Researcher: The target is demethyldecarbamoylnovobiocin O-methyltransferase: MHHRPTTALNLTELADWLLEHHGDTVDADRLPAIRSELEQLGARKSPGAVVELGCYQGAMALWMRAVLDATGQRDRHVHVYDSFQGLPERGSRDPELFAAGYLRAEPEQVLDLHARWGRTPPTIHPGWFTDTLPAQLPEKIAFAYLDGDYYDSIHTCLSVCVPRMTPGGTLIVDDYADLEANPQAWNGLPGVKAACEDYFDAPSPLEVISGAGDLAFGRYTAPVAGGGQ

The starting binder is a nanobody, numbered sequentially: QVQLVESGGGMVQPGGSLRLSCAASGFTFSSFTMSWVRRAPGKGPEWVSSIISDGRDTLYADSVKGRFTISRDNAKNTLYLQMNSLKPEDTALYYCAKTSAKHPGRVLDWGQGTQVTVSS

Modeller: All structures and outcomes here are computed predictions, with no experiments behind them.

Researcher: Evaluate F32W: better binder, worse binder, or equivalent?

Modeller: A better binder, by prediction. In the binder's CDR1, Phe32 rests against target Gly23. Tryptophan keeps that contact and adds a hydrogen bond to the backbone of target Glu20. Its ring NH, which phenylalanine lacks, probably explains the gain. This mutant becomes the template for further changes.

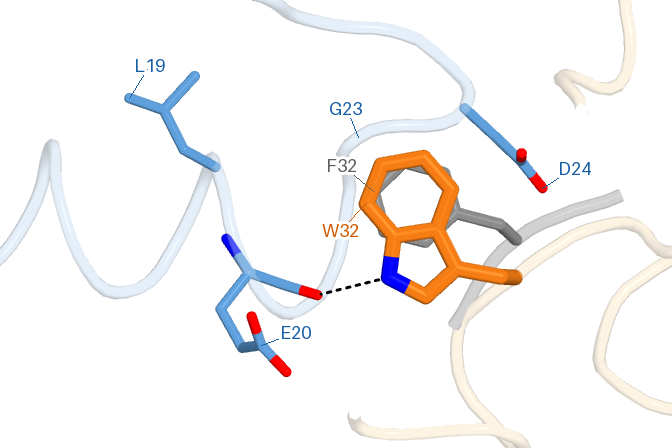
F32W with target Leu19, Glu20, Gly23 and Asp24, showing the old side chain in gray, the new in orange and target residues in blue. Each close-up shows one of several predicted models, with close polar atoms joined by dashes; the text goes by what most predictions agree on, which may be fewer bonds.

Researcher: If S30G goes into the binder, is the complex more or less stable?

Modeller: About equally stable in the model. Neither serine nor glycine at this CDR1 position holds a lasting contact with the target, so there seems little to lose. The template keeps Ser30.

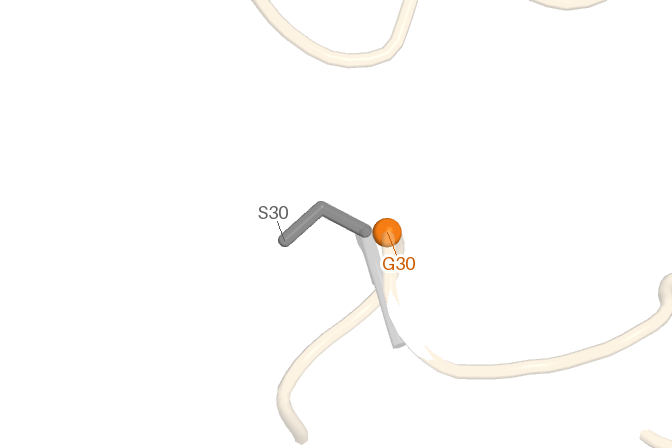
S30G, with no target residue near enough to draw.

Researcher: Would ordering R56D+K102L give me a better binder than I have now?

Modeller: No, expect a worse one. In CDR3, Lys102 forms salt bridges with target Asp147, Asp149 and Asp175, whereas leucine only grazes its surroundings. In CDR2, Asp56 removes a like-charge pairing with target Arg104 but loses Arg56's hydrogen bond to that residue's backbone. The missing salt bridges are a plausible cause, though this mutant cannot separate the changes. Neither is kept.

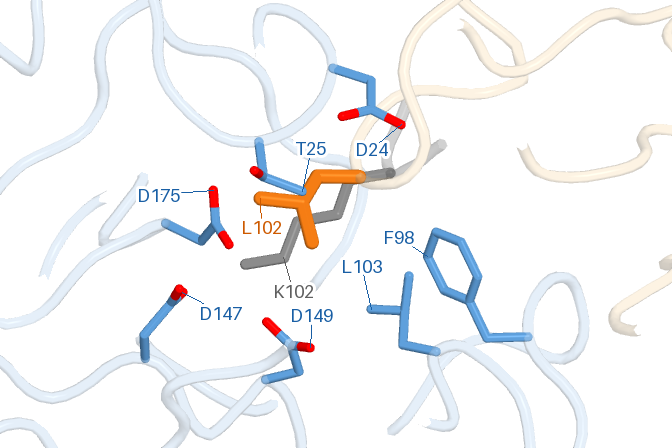
K102L among target residues including Asp147, Asp149 and Asp175.

Researcher: Is K102N likely to strengthen binding?

Modeller: No, it is predicted to weaken it. Asparagine lies against target Thr25 and hydrogen-bonds to its backbone, but the salt bridges disappear. A neutral polar group apparently cannot replace a positive charge among these aspartates. Lys102 stays.

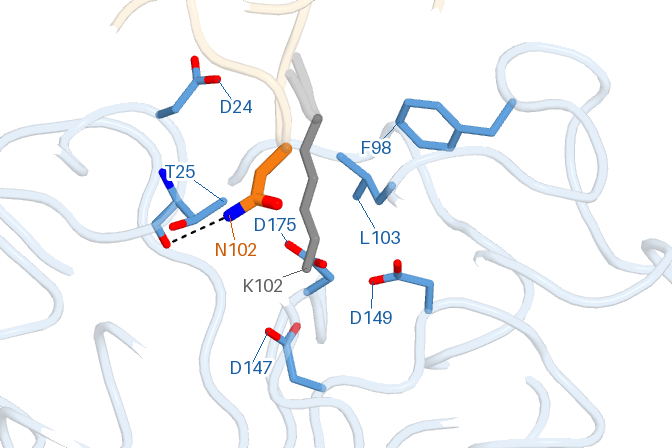
K102N with target Thr25, Asp147, Asp149 and Asp175.

Researcher: Is the S31R+T99E mutant worse at binding than the template?

Modeller: Yes, it is predicted to be far worse. Binder Ser31 sits against target His21 and hydrogen-bonds to it, while binder Thr99 just brushes target Asp24. The mutant cannot be placed reliably, so its contacts offer no explanation. Arginine might crowd His21, or glutamate might repel Asp24. Both changes are dropped.

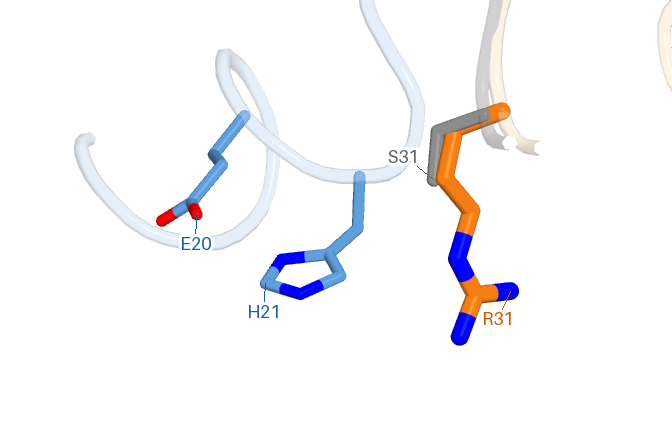
S31R with target Glu20 and His21.

Researcher: How does S31N+I52S rate: better, worse or equivalent?

Modeller: Far worse, as modelled. Asn31 loses serine's hydrogen bond and close fit with target His21. In CDR2, Ser52 gives up isoleucine's packing against target Tyr102. Binder Thr28 also loses its hydrogen bonds to target Glu20. Both loops seem to suffer, so neither change can be blamed alone, and the template stands.

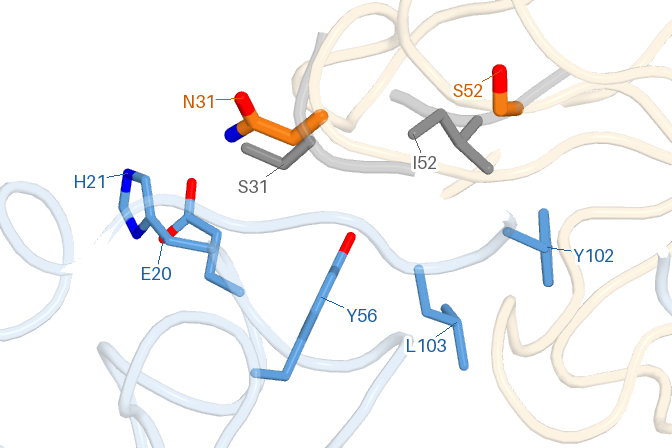
S31N+I52S with target Glu20, His21, Tyr56, Tyr102 and Leu103.

Researcher: With D57I in the binder, would the complex be more or less stable?

Modeller: Much less stable, according to the prediction. Asp57 in CDR2 leans on target Tyr102 and hydrogen-bonds to the backbone of target Leu103. Isoleucine touches both, plus target Arg104, but loses that bond. Extra packing seems a poor trade for a hydrogen bond and a negative charge near Arg104. Asp57 stays.

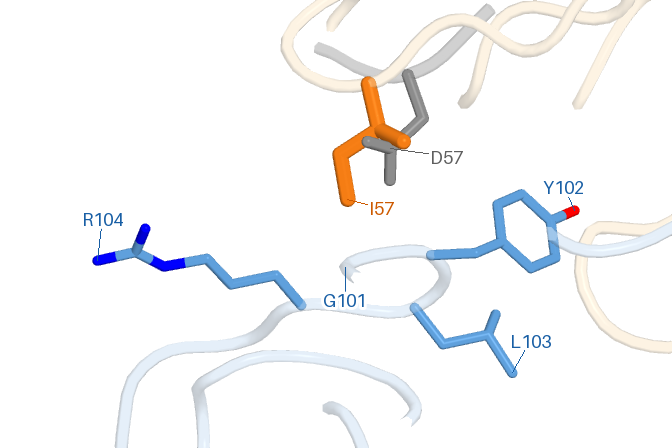
D57I with target Gly101, Tyr102, Leu103 and Arg104.

Researcher: Would K102H be a better binder to order?

Modeller: No, it is computed to be worse. Histidine settles against target Thr25 and Leu103 without bridging to the aspartates. It is shorter than lysine and mostly uncharged, which suggests, as with leucine and asparagine, that this site needs reach and positive charge. The template keeps lysine.

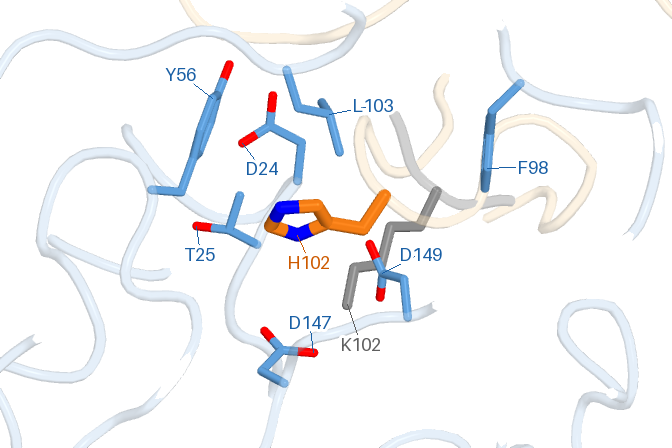
K102H with target Thr25, Leu103, Asp147 and Asp149.

Researcher: Is T33N+I52A likely to tighten binding?

Modeller: No, predicted binding is far weaker. Binder Thr33 hydrogen-bonds to target Asp24 through both backbone and side chain, and binder Ile52 meets target Tyr102. No trustworthy arrangement emerges for the mutant, so disturbed bonding and lost hydrophobic bulk are only guesses. Neither change carries forward.

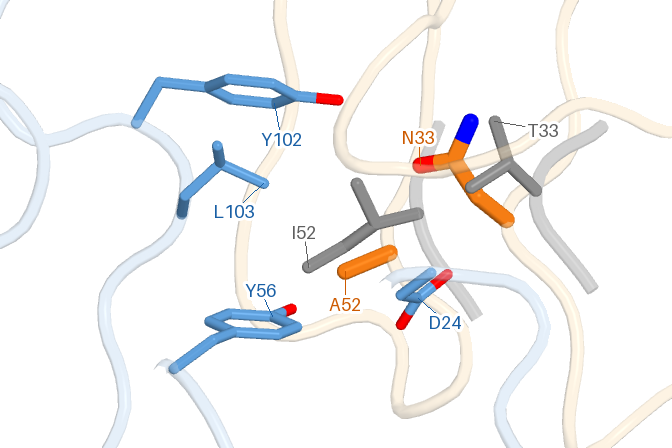
T33N+I52A with target Asp24, Tyr56, Tyr102 and Leu103.

Researcher: Does the T28P mutant bind worse than the template?

Modeller: No, it is predicted to bind far better. Proline gives up this CDR1 threonine's hydrogen bonds to target Glu20 but still nestles against Glu20 and His21. Binder Trp32 and Thr33 now press against target Asp24, and binder Ala101 trades one hydrogen bond to Asp24 for another between their backbones. Proline may stiffen the loop in a suitable shape, though contacts alone don't explain so large a gain. This becomes the template.

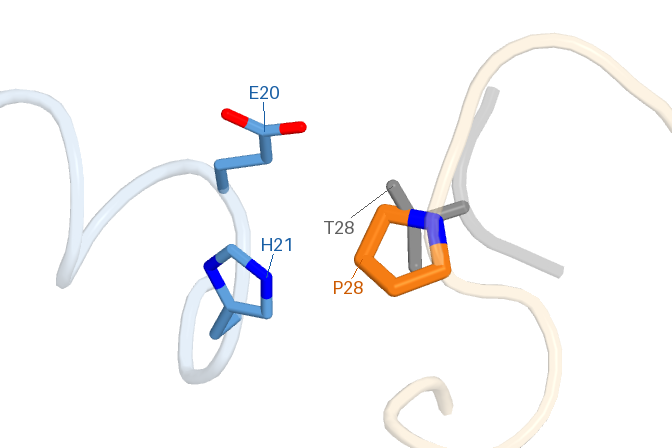
T28P with target Glu20 and His21.

Researcher: Evaluate S100G+H103R: better, worse or equivalent?

Modeller: Equivalent, in the prediction. In CDR3, position 100 only skims target Asp24 either way. His103 hydrogen-bonds to target Trp186 and Asp214. Arginine keeps the packing against Trp186 and replaces those bonds with salt bridges to target Asp27 and Asp214, but approaches the positive target Arg30. The gains and costs may cancel, and the template is unchanged.

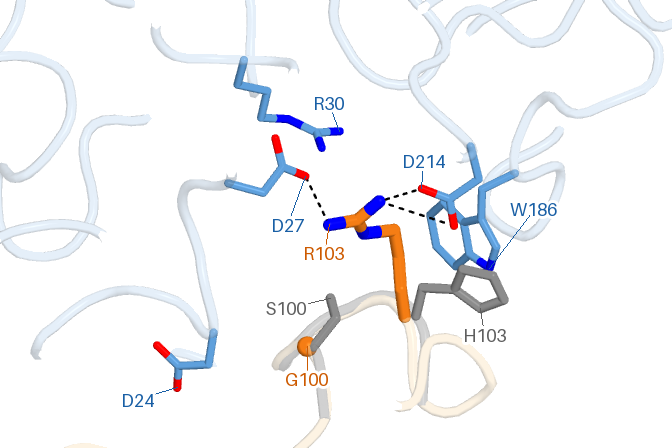
S100G+H103R with target Asp24, Asp27, Arg30, Trp186 and Asp214.

Researcher: If H103R goes in alone, is the complex more or less stable?

Modeller: Less stable, as computed. Arginine now pairs with target Asp174 and Asp175, still near Arg30 and still without histidine's hydrogen bonds. The comparison suggests that glycine at binder position 100 helps this template accommodate arginine. His103 stays.

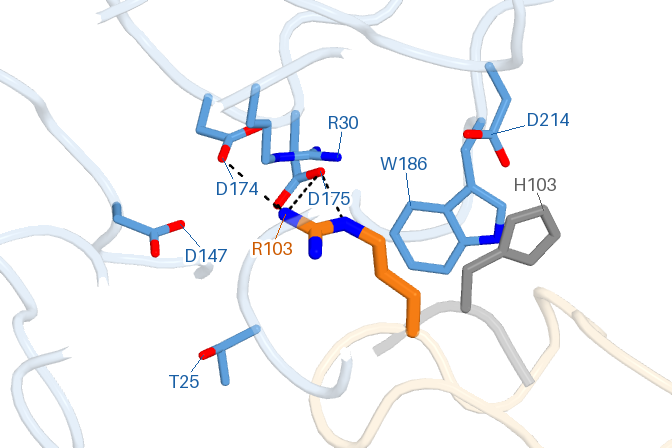
H103R with target Arg30, Asp174, Asp175 and Trp186.

Researcher: Would ordering I52L+L108Y get me a better binder?

Modeller: Yes, a better one is predicted. Binder Leu52 lies against target Tyr102 and Leu103, as isoleucine does in the template. In CDR3, Tyr108 lightly touches target Gly23 and Asp27, where leucine brushes only Gly23. These similar contacts don't explain the gain or show which change supplies it. Both enter the template.

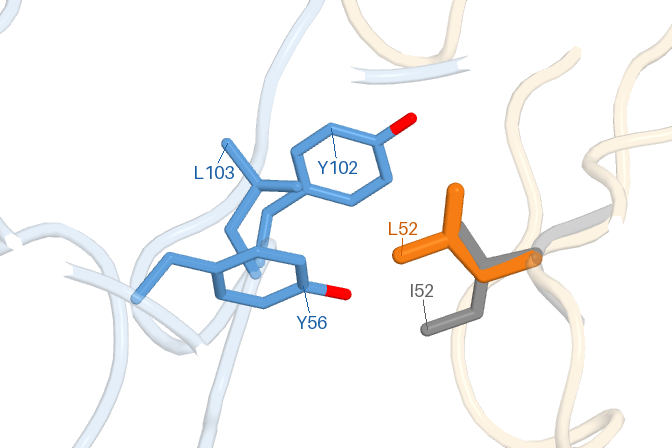
I52L with target Tyr56, Tyr102 and Leu103.

Researcher: Is R56I+S100N likely to strengthen binding?

Modeller: No, the expected effect is neutral. Ile56 removes the binder's positive charge beside target Arg104 and scarcely contacts it. Asn100 turns a glancing contact with target Asp24 into a hydrogen bond to its backbone. Both look helpful, yet together they bring no clear benefit, and neither is kept.

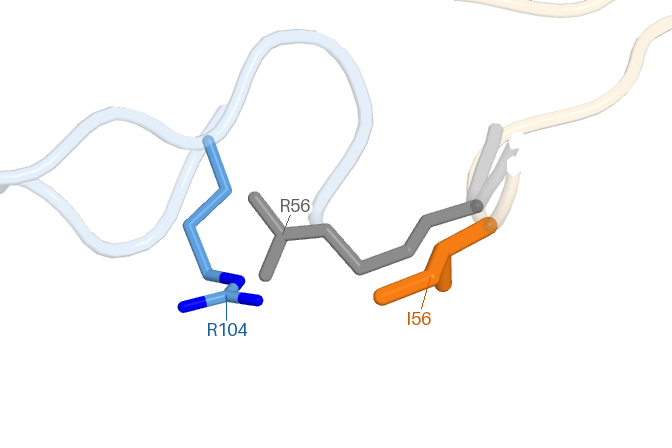
R56I with target Arg104.

Researcher: On the present template, is the H103R mutant worse at binding?

Modeller: No, it is modelled as equivalent. Arginine again exchanges histidine's hydrogen bonds for salt bridges to target Asp27 and Asp214, near Arg30, this time with binder Ser100 in place. It seems to break even when it finds those partners, which need not require glycine. His103 remains.

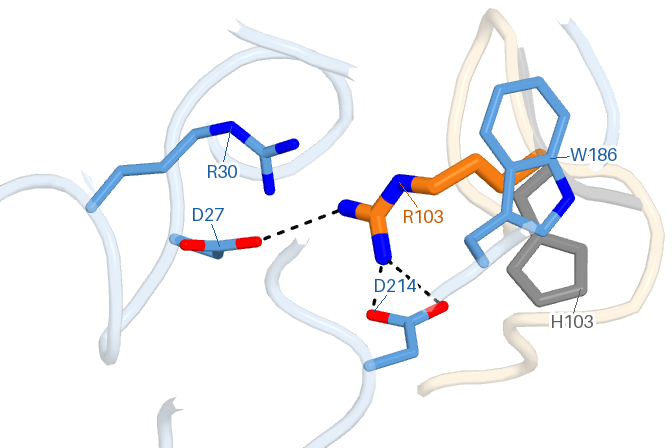
H103R with target Asp27, Arg30, Trp186 and Asp214.

Researcher: Evaluate W32F: better binder, worse binder, or equivalent?

Modeller: A far worse binder, by prediction. Phenylalanine still meets target Gly23 but loses the hydrogen bond to Glu20's backbone and the packing against Asp24. Binder Pro28, Thr33 and Asp57 also lose contacts, suggesting that tryptophan helps seat the wider interface. Trp32 stays.

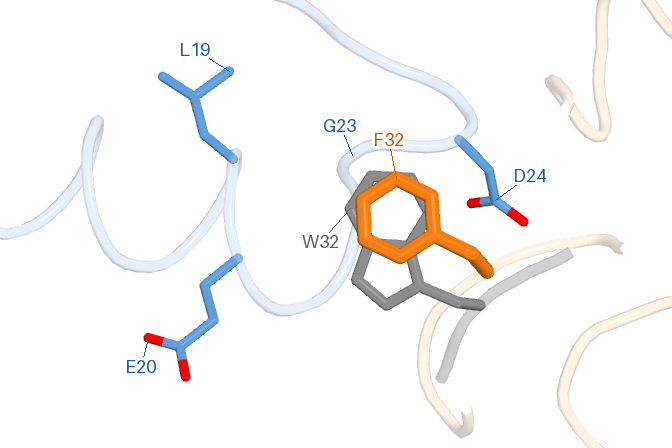
W32F with target Leu19, Glu20, Gly23 and Asp24.

Researcher: Which design is best overall?

Modeller: The one carrying T28P+F32W+I52L+L108Y. Its interface is modelled with confidence, and it is predicted to bind far better than the start: QVQLVESGGGMVQPGGSLRLSCAASGFPFSSWTMSWVRRAPGKGPEWVSSILSDGRDTLYADSVKGRFTISRDNAKNTLYLQMNSLKPEDTALYYCAKTSAKHPGRVYDWGQGTQVTVSS

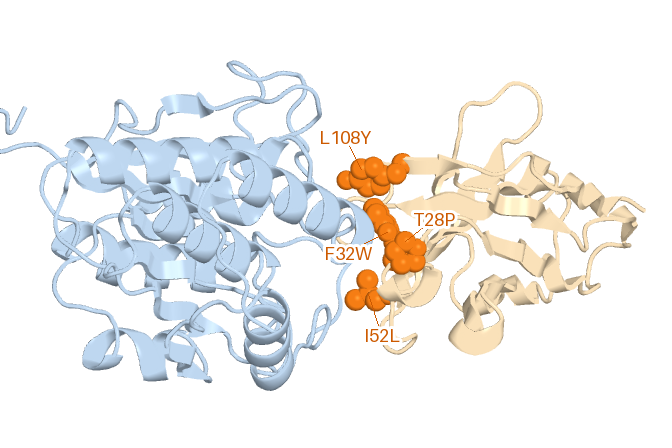
The whole final complex, with the target pale blue, the binder pale orange and side chains that differ from the start as orange spheres.

Researcher: What does this target want from a binder?

Modeller: Along target Glu20 to Asp24, the predictions favor a CDR1 with proline at 28 and tryptophan at 32, alongside the small, polar Ser31 and Thr33. At target Tyr102 and Leu103, they favor a hydrophobic side chain at binder position 52 and a hydrogen-bonding aspartate at 57. The evidence for 31, 33 and 52, as for Tyr108, comes only from paired changes.

In CDR3, they favor the long, positive Lys102 facing target Asp147, Asp149 and Asp175, and His103 against target Trp186 and Asp214. Binder Trp47, Leu59 and Pro104 cover target Leu97 and Phe98, and binder Arg106 bridges to target Asp27 and Asp214, though no mutant tests these positions.

The predictions argue against neutralizing binder Lys102, shrinking Trp32 to phenylalanine, or trading Asp57's hydrogen bond for hydrophobic bulk. Nor do they reward every new salt bridge: arginine at 103, close to target Arg30, at best matches histidine.